The target is glutathione-specific gamma-glutamylcyclotransferase from Mucoromycota.

Target sequence: MTLDTVVPGSQDIWVFGYGSLIWKPPIHYEAKVVGYIKNYVRRFWQESHDHRGTPENPGRVVTLIPHDEWVLTEDVPSRSRRRMWKQLGPISITGKRQVANGYTVHNVDVYSAESDTVPAVKDAMVYIATTDNEAYVGPAPMDTIAQQIYETYGPSGWNAEYLLNLAVALREISPDAKDDHLFELERLVQHLIQQHQQD

Starting minibinder sequence: MKSFEEIYEDFKAKIEDPSISKEEKKEVAKEYIKLLEEKAEADGDVKSIWLYLIDGALLYVEYTGSGSVFDSVFI

The two are predicted to dock like this:
Amino acid sequence: MTLDTVVPGSQDIWVFGYGSLIWKPPIHYEAKVVGYIKNYVRRFWQESHDHRGTPENPGRVVTLIPHDEWVLTEDVPSRSRRRMWKQLGPISITGKRQVANGYTVHNVDVYSAESDTVPAVKDAMVYIATTDNEAYVGPAPMDTIAQQIYETYGPSGWNAEYLLNLAVALREISPDAKDDHLFELERLVQHLIQQHQQD
Amino acid sequence: MKSFEEIYEDFKAKIEDPSISKEEKKEVAKEYIKLLEEKAEADGDVKSIWLYLIDGALLYVEYTGSGSVFDSVFI
């Protein structure tokens, strides 16, 4: 058991969002900063068994894949007061946090349009389903991914709702966003929707 | 209504209990997320609920080997 200590001047907790946190944060937040992290790309290479699909008919959601290219995403920060961190302990949020079974929480610096060398937010927490988790399926043809997204529903609703709302939200926070993967999937799913409206 | 801390401690006790199956722990986690959201809405306040969500997810993954139930929050 780690003994909690009171640390004067404890910093707020910032959480970096790259999927539903951008457009559907589960709770209110105190502050929000639009920014990006370096060396990751967003890919619909994670299956969703409990969110945008079911175990029998899984959907597709995003994860972050290490890459030398930057990704522009909305940062959805959670600002905490000193009282609340006593339950979690400052040790639990410092540095790299290891978790088993293909999930990790670690820190990333978030940059804004003001500077690509001075972080707007230091040490934001990011929750990532790594490629060794049970739901990782990796690359597939774009039309295969789009068809799966179009067909699939889960407890959180239609998988296409997730994709389309993410695309809208990303354009709103970054009108010049260059996420070819996301926007190509958006186009393909919109085409499938139009086909069924005509049929 | 239970406090955020009480909600977390009840969750933690069940996740750490080896007699509760993985399937039951999944339902416990769904209820935990729901209770945190309801509490945050009732209080009109975002008081480090992210830390309870993050610590809950990490604890859950540690004991069950799966994080998919928390995908609706983070992914």

All structures and binding outcomes here are computational predictions, and none has been measured experimentally.

Might the A40L mutant be expected to bind the target more poorly than the starting design?

Result: Yes, much poorer binding is expected. A40, in the binder's second helix, rests against target I27. With leucine there, the binder has no reliable modeled placement, so the cause is uncertain, but a spot that suits a methyl group may lack room for a branched side chain. The starting design remains the template, the best design so far on which each mutant is built.

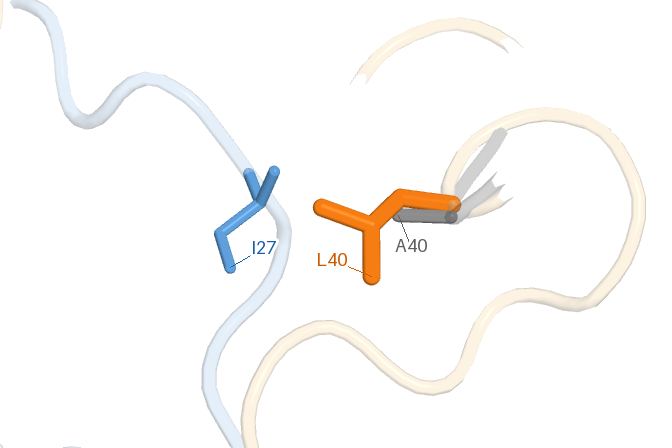
A40L overlaid on the template's pose near target I27, with the old side chain in gray, the new one in orange and the target in blue. Throughout, dashed lines are the polar contacts of just the one model drawn; the text counts only contacts that most of the models share.

Would the L58E mutant outcompete the template for the target?

Result: No, it is predicted to lose. L58, in the binder's third helix, lies against target R97, V99 and V105. Glutamate might seem a good partner for the arginine, but the mutant finds no convincing fit. Pressing a charge against two valines probably costs more than any pairing returns, and leucine stays.

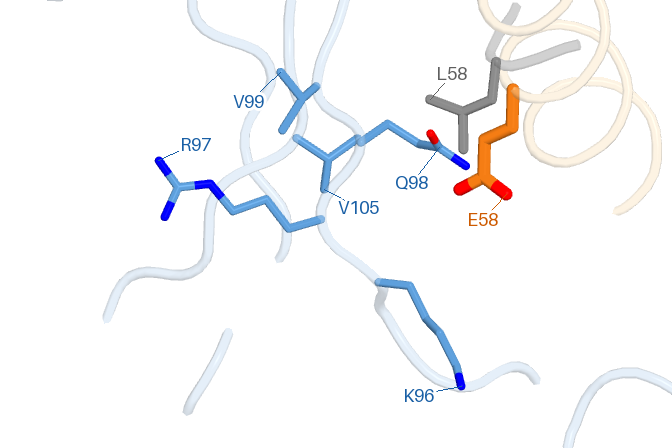
L58E with target K96, R97, Q98, V99 and V105.

Is predicted binding to the target lower or higher after S72E?

Result: Higher. S72, in the binder's fourth helix, touches target H51. Glutamate keeps that contact and adds a salt bridge to target K24, a hydrogen bond to S156 and a backbone hydrogen bond with S20. The longer, charged side chain seems to reach partners that serine cannot. Elsewhere, binder K47 gains a salt bridge to target E30 and binder D71 settles against target Y103, while binder W50 loses touch with target I27. S72E joins the template.

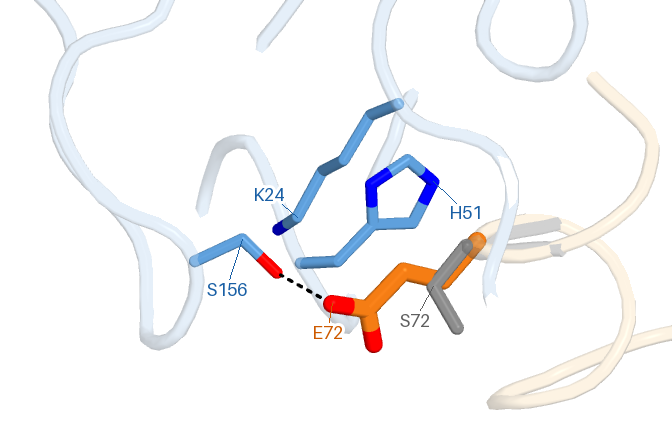
S72E with target K24, H51 and S156.

True or false: the F74Y mutant is predicted to bind the target less tightly than the template does.

Result: True, and by a wide margin. F74, in the binder's fourth helix, leans on target Y127. Tyrosine adds only a hydroxyl, yet the binder no longer takes up a well-defined position. The site may prefer a purely nonpolar group, since burying a hydroxyl without a partner is costly. The template keeps F74.

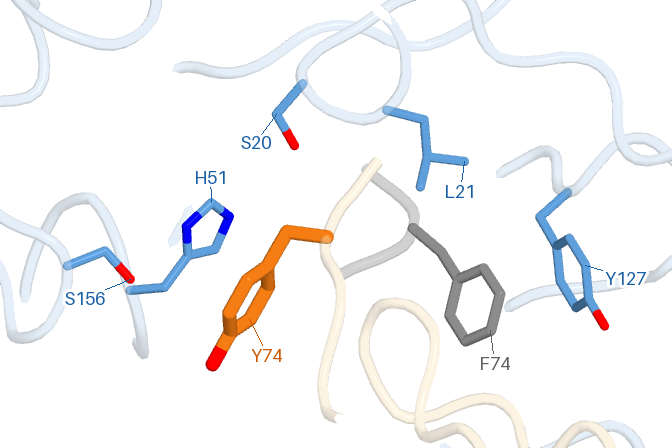
F74Y with target S20, L21, H51, Y127 and S156.

How would binding to the target shift if the binder took on D71W?

Result: It is predicted to weaken sharply. In the template, D71 on the fourth helix hydrogen bonds to target Y103 and Y127 and sits against Y103. Tryptophan is far larger and cannot accept hydrogen bonds as a carboxylate does. Either difference could matter, but the modeled complex is too uncertain to say. The substitution is dropped.

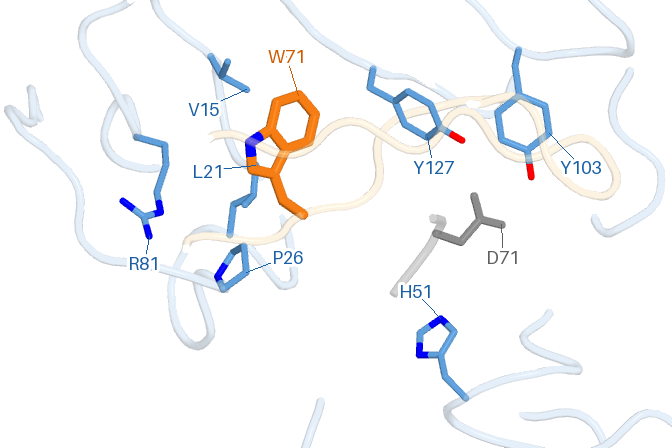
D71W overlaid on the template's pose, among target residues including L21, H51, Y103 and Y127.

Might the A57R mutant be expected to bind more poorly than the template?

Result: Yes, far poorer binding is expected. A57, in the binder's third helix, is tucked against target Y127, which binder D71 and F74 also touch. No dependable arrangement emerges with arginine. A long, charged side chain plausibly crowds this closely fitted patch, so alanine is retained.

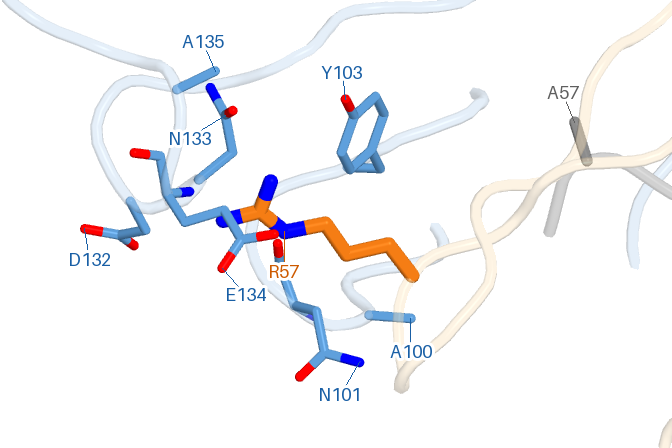
A57R overlaid on the template's pose, near target residues including N101, Y103, D132 and E134.

Would the K47Y mutant beat the template in a contest for the target?

Result: No, it is predicted to lose heavily. K47, in the binder's third helix, lies along target E30 and forms a salt bridge with it. Tyrosine replaces a flexible, positive side chain with a rigid, neutral ring. The mutant cannot be placed with confidence, which leaves both shape and charge as possible causes. K47 stays.

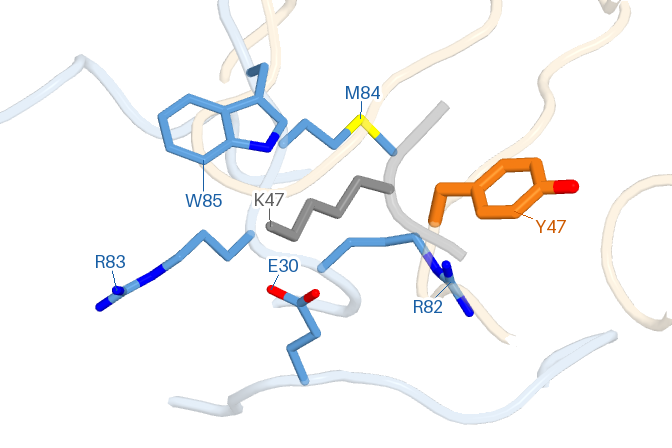
K47Y overlaid on the template's pose, with target E30, R82, R83, M84 and W85.

Is computed binding lower or higher after K47R?

Result: Much lower. Arginine keeps the positive charge and could in principle pair with target E30 as lysine does, but this mutant also lacks a trustworthy bound structure. Charge alone is apparently insufficient. Arginine and tyrosine both end in broad, flat groups, so the position may favor lysine's slimmer shape. The template is unchanged.

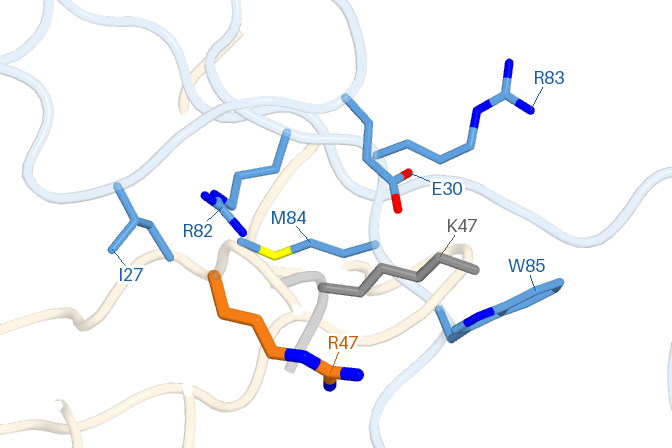
K47R overlaid on the template's pose, near target residues including I27, E30, R82 and W85.

True or false: the E62H mutant is expected to hold the target less tightly than the template does.

Result: False; predicted binding is roughly equal. E62, in the binder's third helix, shares a backbone hydrogen bond with target N101, whereas histidine only grazes that residue. Losing both the bond and the negative charge makes little difference, suggesting that neither contributes much. The substitution is not carried forward.

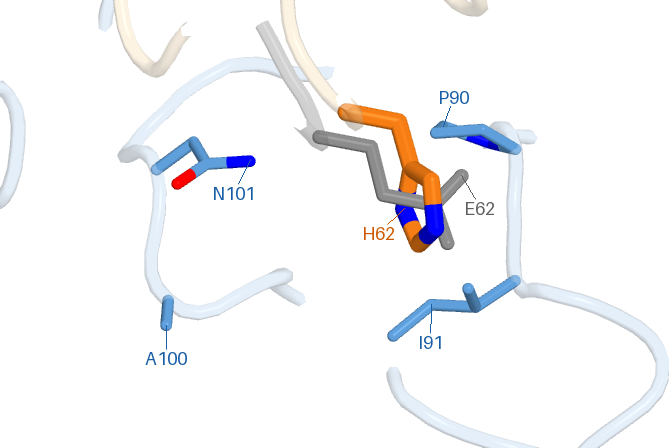
E62H with target P90, I91, A100 and N101.

How would modeled binding shift if the binder took on Y52F?

Result: It would probably not shift. Position 52 is in the binder's third helix, but neither ring makes lasting contact with the target, which likely explains why the hydroxyl is dispensable. Binder L51 picks up a contact with target I93 and binder K26 stops nestling against target D50, with no clear net effect. The template keeps Y52.

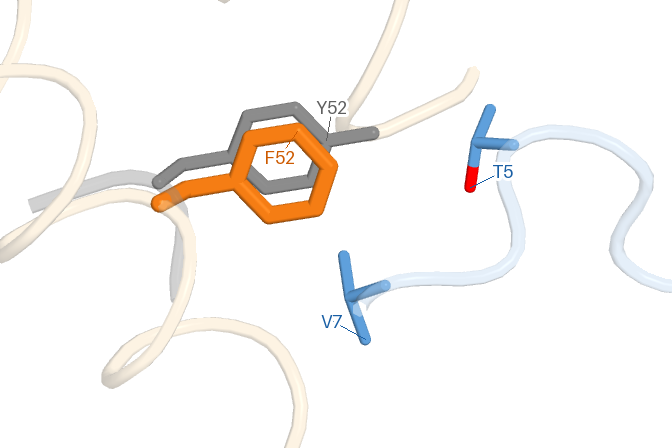
Y52F with target T5 and V7.

Might poorer binding be expected from the D71Q mutant?

Result: Yes, a large loss is expected relative to the template. Glutamine can form hydrogen bonds, but it is neutral and one carbon longer than aspartate. The mutant has no settled position on the target, so its contacts cannot be read. The bonds to target Y103 and Y127 may depend on aspartate's reach, its charge or both. D71 remains.

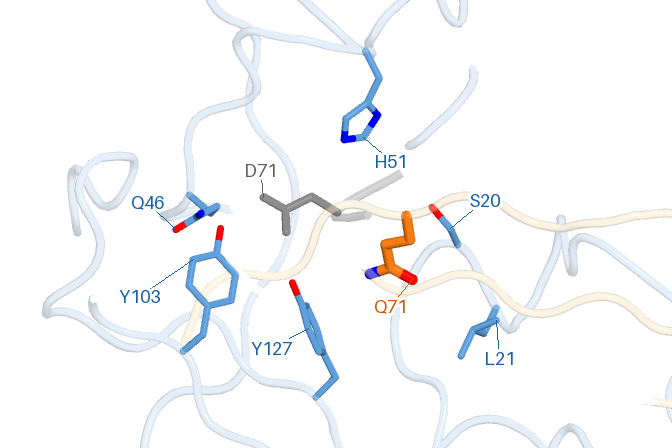
D71Q overlaid on the template's pose, near target residues including Q46, H51, Y103 and Y127.

Would the D71A mutant outcompete the template?

Result: No, it is predicted to fall far behind. Alanine's side chain cannot hydrogen bond to target Y103 or Y127, and again no credible complex emerges. Since large, polar and small replacements all fare badly, crowding cannot be the whole story. The simplest inference is that the short carboxylate itself matters, and the template keeps it.

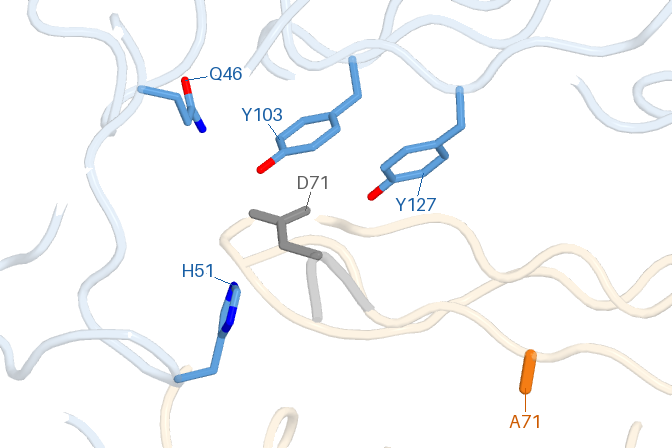
D71A overlaid on the template's pose, with target Q46, H51, Y103 and Y127.

Is the binder's predicted affinity lower or higher after I49F?

Result: Higher. I49, in the binder's third helix, touches target I27, while phenylalanine covers both P26 and I27. Aromatic rings often sit well against proline, and the broader nonpolar contact may explain the gain. Binder W50 also regains target I27. Binder K47 leaves target E30 for I13, which suggests that its salt bridge is not essential. I49F joins S72E in the template.

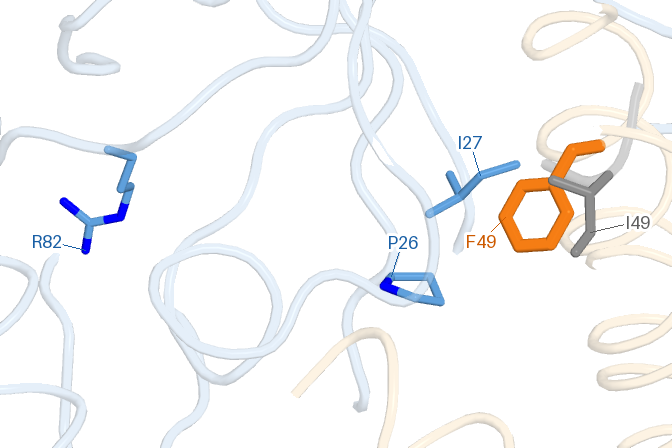
I49F with target P26, I27 and R82.

True or false: the E37Q mutant is predicted to bind less tightly than the template.

Result: False; it is predicted to bind more tightly. E37, in the binder's second helix, only brushes target P26, but glutamine forms a hydrogen bond to that residue's backbone. A proline backbone offers only a carbonyl acceptor, and an amide can donate to it where a charged carboxylate cannot. That is the likely source of the gain, and E37Q enters the template.

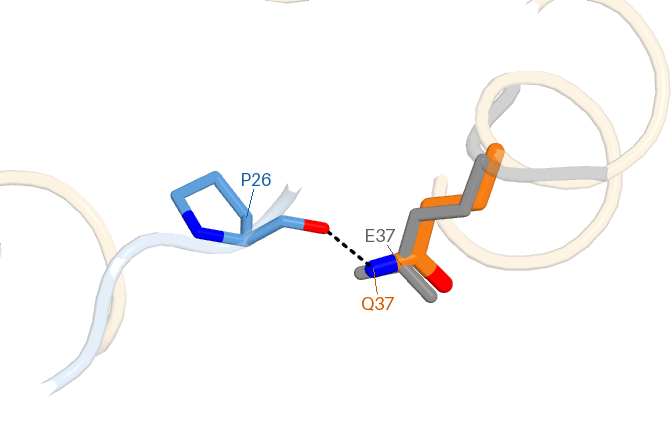
E37Q with target P26.

How would binding shift if the template took on F74I?

Result: It is expected to weaken. Isoleucine still touches target Y127, but its neighbors suffer. Binder D71 loses its close fit against target Y103 and its hydrogen bond to Y127, and binder I75 loses its backbone bond with target S20. New contacts from binder K26, A57 and V69 to target D50, Y127 and H51, respectively, apparently do not compensate. Together with F74Y, this suggests that a flat, wholly nonpolar ring best supports the surrounding interface. F74 stays.

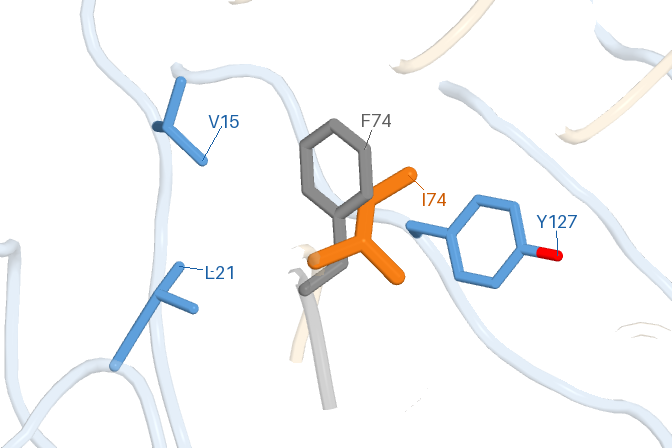
F74I with target V15, L21 and Y127.

The best design of the series carries E37Q, I49F and S72E. It is predicted to bind far better than the starting design, and its interface is modeled with confidence.

Final sequence: MKSFEEIYEDFKAKIEDPSISKEEKKEVAKEYIKLLQEKAEADGDVKSFWLYLIDGALLYVEYTGSGSVFDEVFI

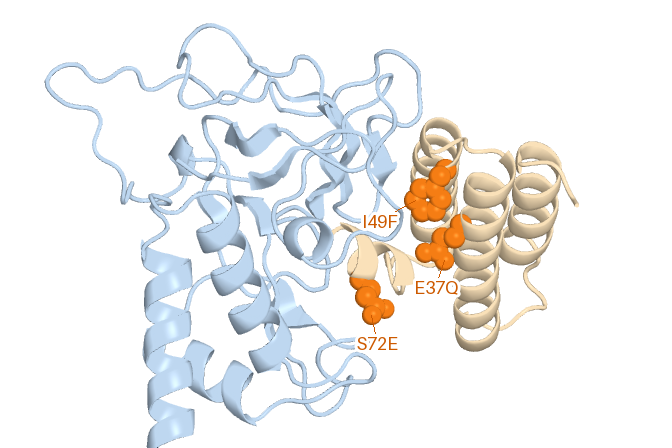
The final complex, with the target in pale blue, the binder in pale orange and the side chains from E37Q, I49F and S72E as orange spheres.

What does this target want from a binder? The predictions favor a nonpolar face on the third helix. Binder F49 and W50 cover target P26 and I27, binder L51 meets target I13, and binder I54 and L58 rest on target V105. On the second helix, they favor a hydrogen bond donor at position 37, facing the backbone of target P26.

Near the binder's C-terminus, the predictions favor well-placed acids beside nonpolar side chains. Position 71 calls for aspartate to meet target Y103 and Y127, and position 72 for glutamate to reach target K24 and S156. Binder F74 and I75 lie against target Y127, with I75 also held by backbone hydrogen bonds to target S20 and Y162.

Binder positions 52 and 62 tolerate the substitutions tried, without benefit. The predictions argue against bulk in place of the binder's alanines at 40 and 57, a negative charge at 58, and giving up K47, D71 or F74, even for relatives as close as arginine for lysine or tyrosine for phenylalanine.